The target was a zinc-binding protein from Acetobacterium.

Target sequence: MILDKIGIISCSGEECLGGTISRLAVRKMMEELKPGMVSTLCLPLFIAGDGGEREFAEKYPTIAVDGCSKCCAKRAIEKYSNKVAGSVDVAEIIGAEIALEKPLSTRNLTTEHMEYVKKTADKTCEIFDEILAKSV

Starting minibinder sequence: SIYDYVYDLVLDKAIELYGDSEEVRNKVKDFFDELDDIGSGEEIASHILYLYEEYGDSFLIRFVKAIINN

Structure prediction before any mutation:
């Protein structure tokens, strides 16, 4: 049986760099690295108890991509649905102080910031591939 | 604050859909308390506002139904 759905929940942080990096990395996973294989889940709906979001994470492997060490996405999944199939913490990749910086622009990130997105997406992709390998 | 604005937005919709009762008010309050427990309530409320601005009432109705029927 081929596993054809893997969930990813990103951090909801709108006022820290790590949150922005996490959401852009998940977008890169969905649009470029693993098209057609990623279902993005909505953290606010998940916490609210939406049956569709929570049931997906119970049924399918789900990766949390968190913007900082608070691990809000991971905690929500594990509290309400299932153990995460993988966990990425942007703060571990780029540094805790950097992850907590406020972005200076809501739309224009530096080349360095875009490299952080790439590193985070590559790490997420590694975890994604490990999940697929285990499903055989 | 954005948190207070979003709280009132969600509560007003919940009352519109389900009536004004202690039960409805408590479910909304419990959700916002849960936001603070899981992570940063201000950050998550800002994300809720963004989703409402992008998707309008269809998001807000789905969101409120999840809170009330949780």

All structures and binding outcomes here were computed, and none was measured.

The first variant carried the swaps I2K and H47E. Binder I2 had no steady contact, while H47 hydrogen-bonded to target S12 and lay against P44. The model said the pair strengthened the interface, so this became the incumbent, the design to build on and beat. K2 formed a salt bridge with target E15, E47 kept the P44 contact, and binder S46 gained a hydrogen bond to the target's E14 backbone. Placing a positive charge beside this acidic loop may have helped.

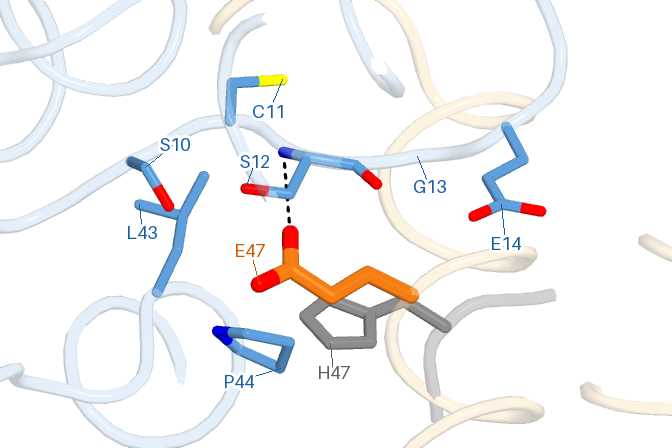
H47E near target S12 and P44, with the old side chain gray, the new one orange and target residues blue. The close-ups each come from a single predicted structure, whose polar contacts are dashed; a bond that most other predictions lack is treated as absent in the text.

Next came F31I and Y50F. Binder F31 had rested on target I47 and A48, and Y50 on R23. After these swaps, the binder was predicted to bind about as before, and the incumbent stayed. I31 retained only I47, while F50 touched both R23 and E14, suggesting that the tyrosine hydroxyl was dispensable here.

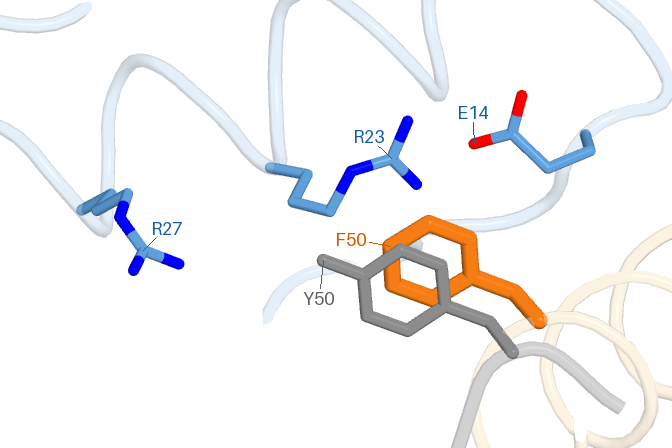
Y50F beside target E14, R23 and R27.

E42R and E43L replaced two binder glutamates, the first close to target E15 and the second against it. For predicted binding, the pair was detrimental. R42 only grazed E15, L43 still leaned on it, and binder S46 lost its hydrogen bond to the target's E14 backbone. Removing like charges brought no new salt bridge and may have unsettled the fit along this loop.

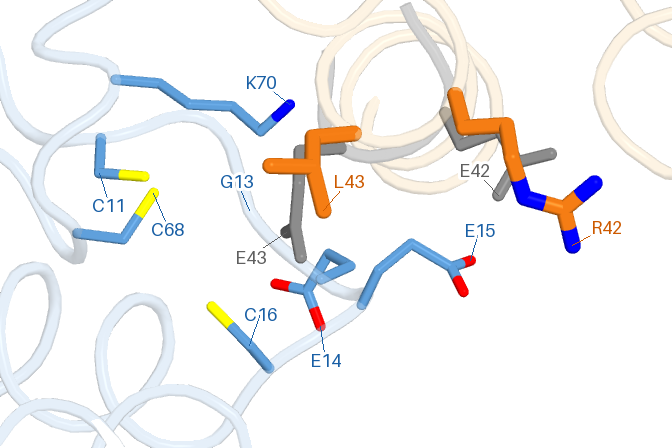
E42R and E43L near target G13, E14, E15 and K70.

Another variant combined the reversion E47H with F63L. Binder E47 had touched target P44, and F63 had covered P44, L45 and A48. The swaps left an about equally good binder in the model and were not kept. H47 added contacts with S12 and E14, whereas L63 reached only L45. A gain and a loss may have cancelled, or both may have mattered little.

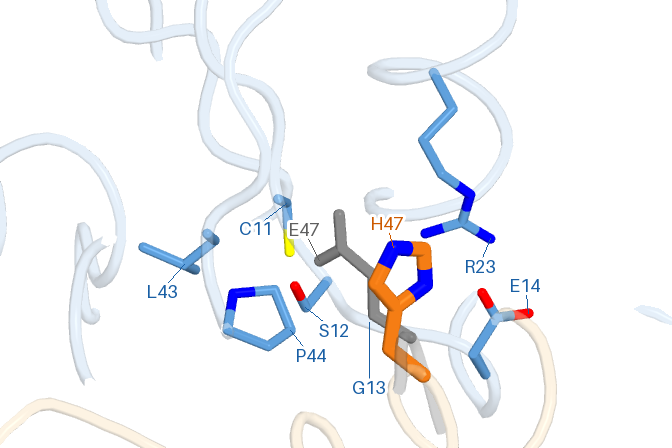
E47H beside target S12, E14 and P44.

E43K and I44K put two lysines into the binder's third helix, where E43 had met target E15 and I44 had met I47 and C72. Once they were introduced, the design became a far weaker binder by prediction. K43 touched E15 without forming a salt bridge, and K44 lay against target L43 and C72. Holding a charge against that nonpolar surface was probably costly.

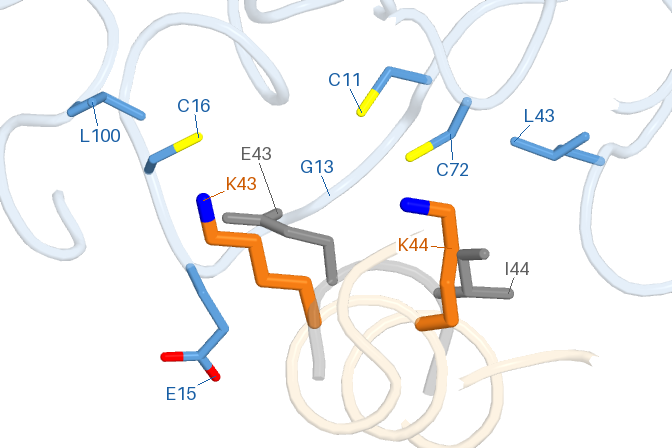
E43K and I44K near target E15, L43 and C72.

Y50E and N70L followed. Binder Y50 had leaned on target R23, while N70 had touched G49 and hydrogen-bonded to the A48 backbone. The prediction classed this variant as affinity-lowering. E50 bonded to the target's E14 backbone but brought two negative charges together, and L70 found no lasting contact. Either the repulsion or the lost terminal hydrogen bond could have been responsible.

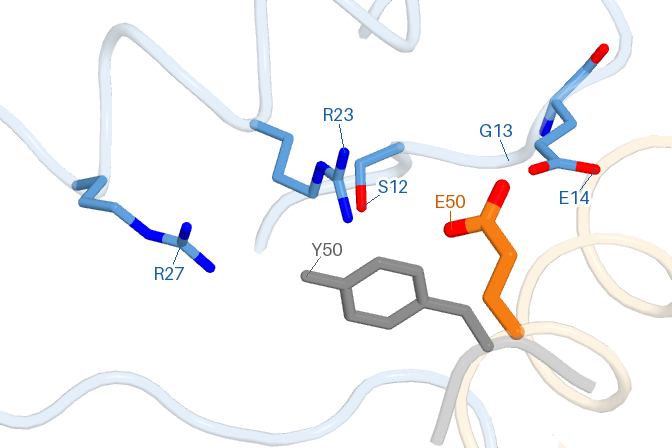
Y50E beside target E14, R23 and R27.

Then came E34M and I44L. Binder E34 had made a salt bridge with target K79 and a hydrogen bond to Y80, and I44 had sat against I47 and C72. The model said these swaps greatly weakened the interface. M34 offered only packing against I47 and Y80, while L44 exchanged target C72 for L43. Nonpolar contact apparently could not replace the polar links, though the altered branching at binder position 44 may also have hurt.

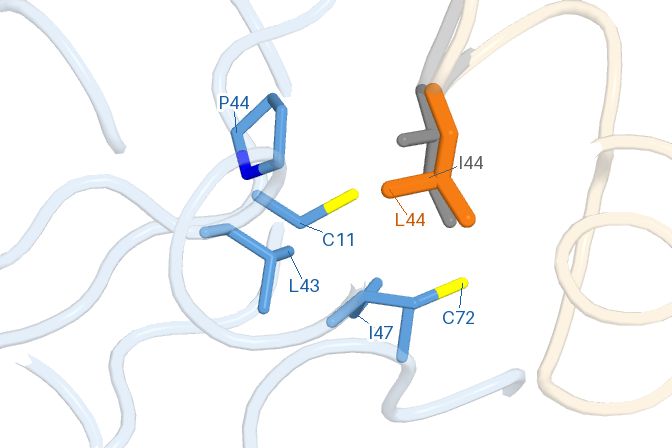
I44L near target L43, I47 and C72.

Y50W and A66V enlarged two binder side chains, the first resting on target R23 and the second on A48 and D50. After the swaps, the binder was expected to bind much as before, so the incumbent stood. W50 kept R23 and hydrogen-bonded to the target's S12 backbone, and V66 added L45 and G49. Both sites seemed to have room, but the extra contacts brought no evident benefit.

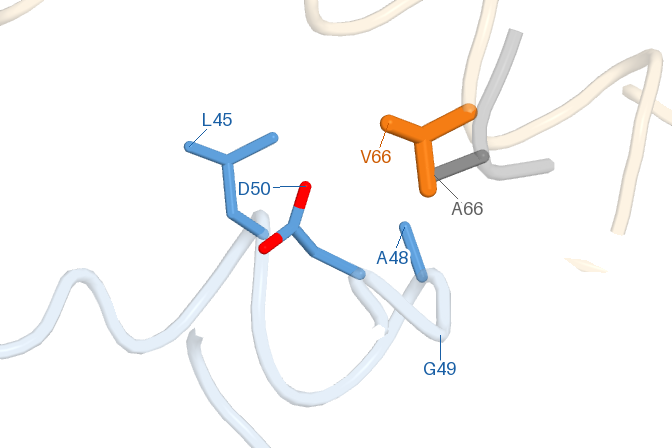
A66V beside target L45, A48, G49 and D50.

E34F and F63W placed large rings where binder E34 had engaged target K79 and Y80, and F63 had covered P44, L45 and A48. For computed binding, the pair was severely detrimental. The binder could no longer be placed reliably on the target, so there were no new contacts to interpret. Lost polar links and crowding by tryptophan were both possible causes.

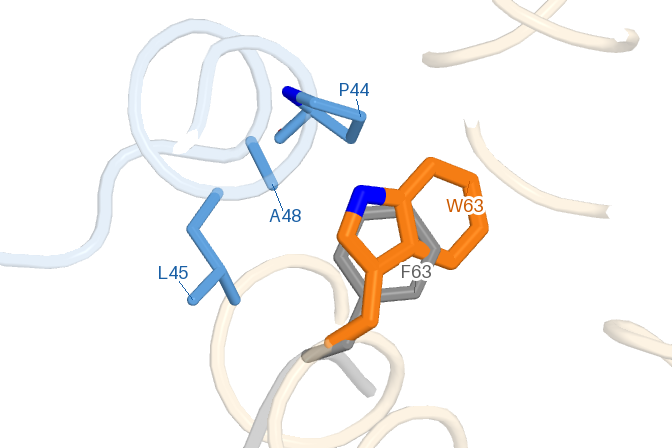
F63W with target P44, L45 and A48.

In the next variant, E43D shortened the binder side chain touching target E15, and E47F replaced one touching P44. This left a weaker binder in the prediction. D43 added target G13, and F47 spread over S12, E14, R23 and P44. However, binder Y50 lost R23 and S46 lost its bond to the E14 backbone, so the new contacts may have displaced more useful ones.

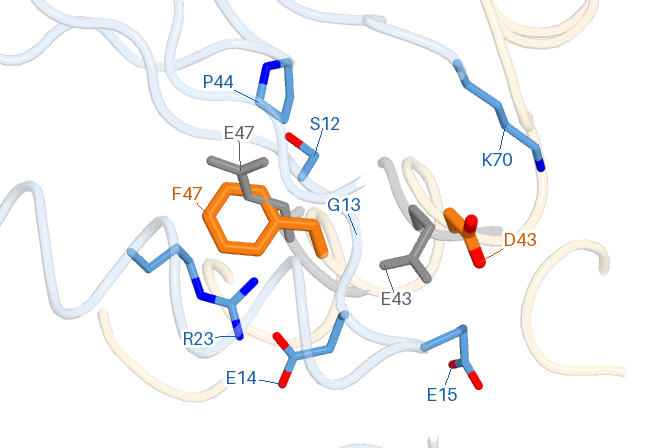
E43D and E47F near target S12, E14, E15, R23 and P44.

S46K was then paired with A66I. Binder S46 had bonded to the target's E14 backbone and touched E15, while A66 had sat against A48 and D50. With both swaps in place, modelled binding became far weaker. K46 formed a salt bridge with E15 but gave up the backbone bond. I66 added target G49, and binder R62 lost its L45 contact and its salt bridge with E53. Isoleucine may have been bulky enough to dislodge the nearby arginine.

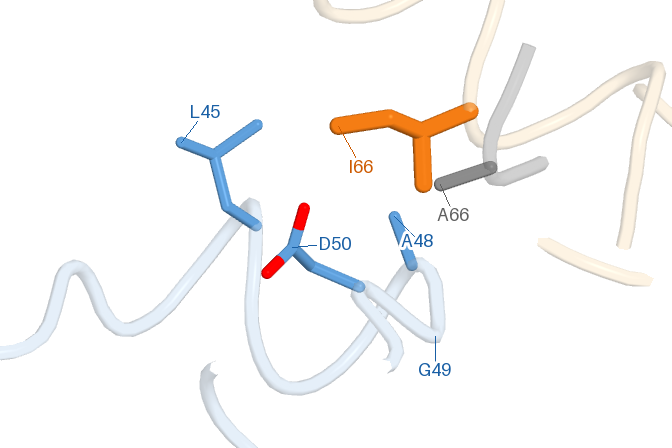
A66I beside target L45, A48, G49 and D50.

E34L and D37Y altered the binder's second helix, where E34 had held target K79 and Y80, and the D37 backbone had hydrogen-bonded to R75. The variant was predicted to be strongly affinity-lowering. L34 touched only target I47, and Y37 merely brushed K79. All three polar links were gone, which plausibly explained the drop.

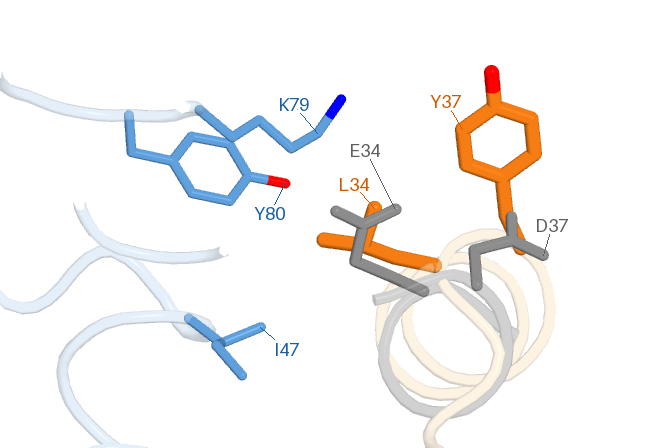
E34L and D37Y near target I47, K79 and Y80.

G39F and S40D changed the binder loop following that helix. G39 had hardly reached target K70 and C72, and S40 had rested on K70. The model said the pair strengthened the interface, and it joined I2K and H47E in a new incumbent. F39 lay across target I47, C72, R75, A76 and Y80, while D40 formed a salt bridge with K70. Covering this patch and pairing the charges apparently outweighed the losses, which included the salt bridge from binder E34 to target K79.

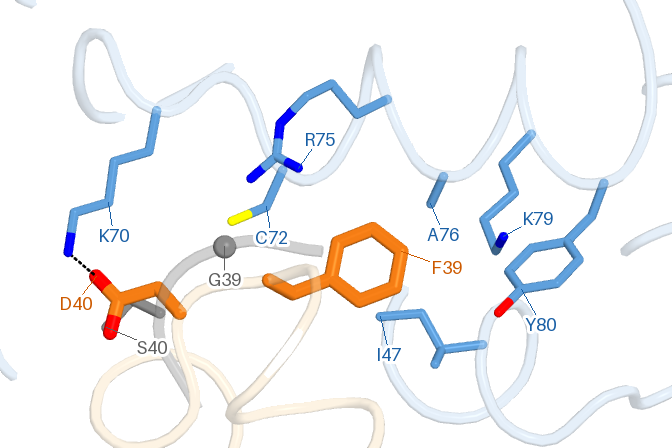
G39F and S40D among target I47, K70, C72, R75, A76 and Y80.

On that background came S46L and A66G. Binder S46 had touched target E14 and E15, bonding to the E14 backbone, and A66 had met A48 and D50. After these swaps, the binder was expected to bind far more loosely. L46 kept only E15, G66 scarcely reached the target, and binder K2 and E43 lost their polar links to E15. The serine hydroxyl may have organized this network, although the missing alanine methyl could also have counted.

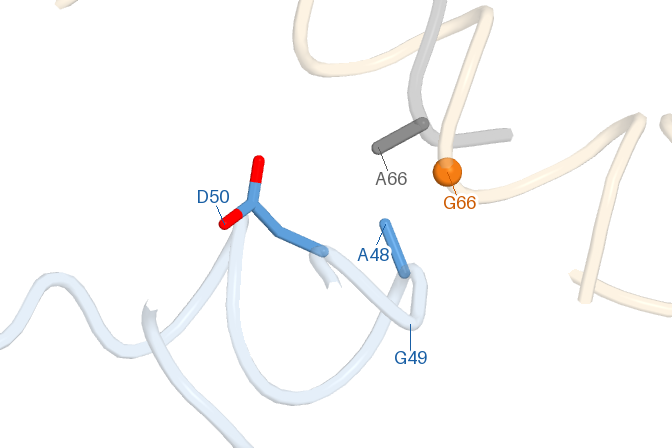
A66G beside target A48, G49 and D50.

F39Y added a hydroxyl to the binder ring spanning target I47, C72, R75, A76 and Y80, while N70W replaced the residue bonded to the A48 backbone. The combination was detrimental to predicted binding. Y39 lost R75 and Y80, and W70 touched A48 without the hydrogen bond. Either loss might have mattered, and the return of binder E34's salt bridge with target K79 did not compensate.

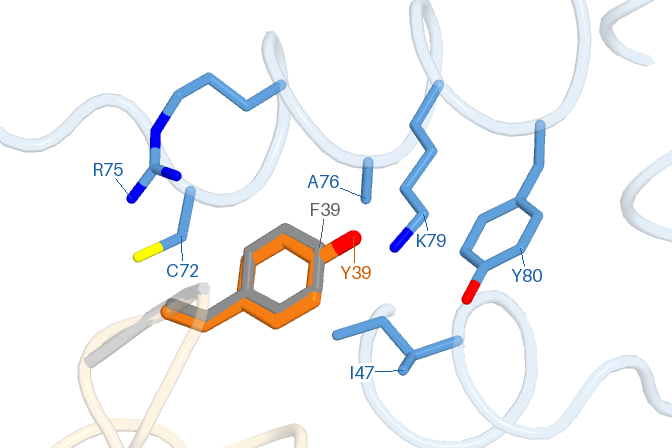
F39Y among target I47, C72, R75, A76 and Y80.

E47H was next tried with R62K. Binder E47 had touched target S12 and P44 and bonded to the S12 backbone, while R62 had leaned on L45 and formed salt bridges with D50 and E53. The swaps left a weaker binder in the model. H47 still hydrogen-bonded to S12, but K62 kept only L45. The lost bridges seemed the likelier cause, since arginine's broad charged group can span two acids more readily than lysine's single amine.

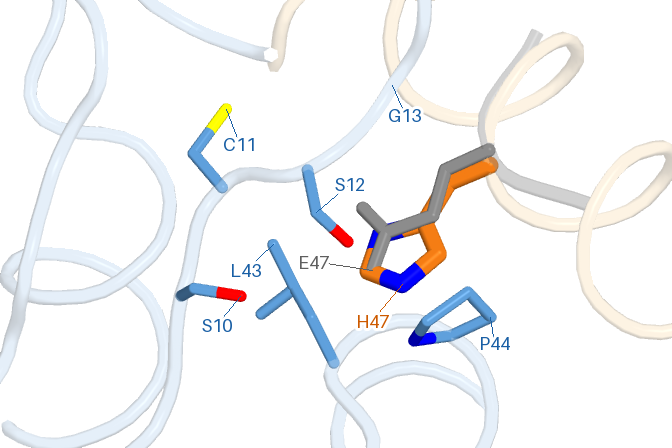
E47H near target S12, G13 and P44.

I44W and E47I came next. Binder I44 now only skimmed target P44 and I47, while E47 engaged S12 and P44. Once these swaps were introduced, the design became a much weaker binder by prediction. W44 reached target L43, P44, I47 and C72, and the new isoleucine touched S12, G13 and P44 without a hydrogen bond. Binder L35, F39 and D40 each lost a contact, suggesting that the large ring pushed its neighbours out of place.

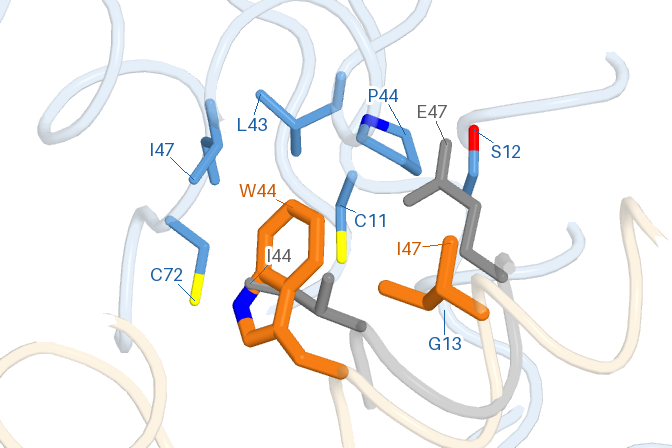
I44W and E47I near target S12, L43, P44, I47 and C72.

F31Y was combined with F63L. Binder F31 had rested on target I47 and A48, and F63 on P44, L45 and A48. The prediction marked this variant as affinity-enhancing, and it became the incumbent. Y31 kept both contacts and added a hydrogen bond to the target's P44 backbone, while L63 touched only L45. F63L had earlier appeared in a neutral pair, which pointed toward the new hydroxyl, though the smaller leucine may have made room for it.

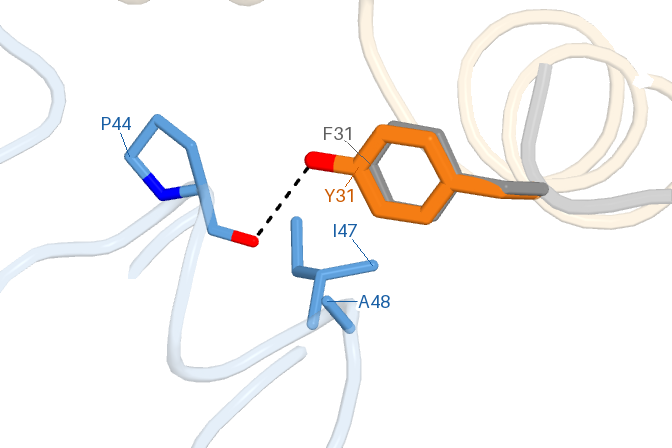
F31Y beside target P44, I47 and A48.

That design was the best overall. It carried I2K, F31Y, G39F, S40D, H47E and F63L, and was predicted to bind far better than the starting design, through a confidently modelled interface.

Final sequence: SKYDYVYDLVLDKAIELYGDSEEVRNKVKDYFDELDDIFDGEEIASEILYLYEEYGDSFLIRLVKAIINN

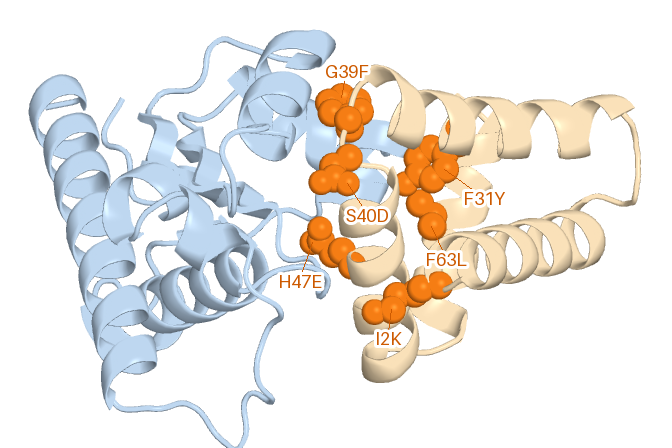
The final complex, with the target pale blue, the binder pale orange and side chains that differ from the start as orange spheres.

Because the swaps came in pairs, the lessons for single positions remained inferences. The predictions favored a nonpolar centre over target P44, L45, I47 and A48, supplied by binder Y31, L35, I44, I48, L51, F59, L63 and A66. They also favored a ring at binder position 31 that could hydrogen-bond to the target backbone, and a phenylalanine at 39 covering the patch around target C72 and A76.

Around that centre, the preferred binder paired K2 with target E15, D40 with K70, and R62 with D50 and E53. It also made hydrogen bonds from E34 to target Y80, and from E43, S46 and N70 to the target backbone. Binder position 50 tolerated each aromatic side chain tried, and position 66 accepted valine.

The predictions went against variants with a nonpolar residue at binder position 34, an acid at 50, lysine at 62, glycine or isoleucine at 66, or any tested replacement of E43, I44, S46 or N70. Overall, they favored filling unused surface with a well-fitted side chain while keeping most of the surrounding hydrogen bonds and salt bridges in place.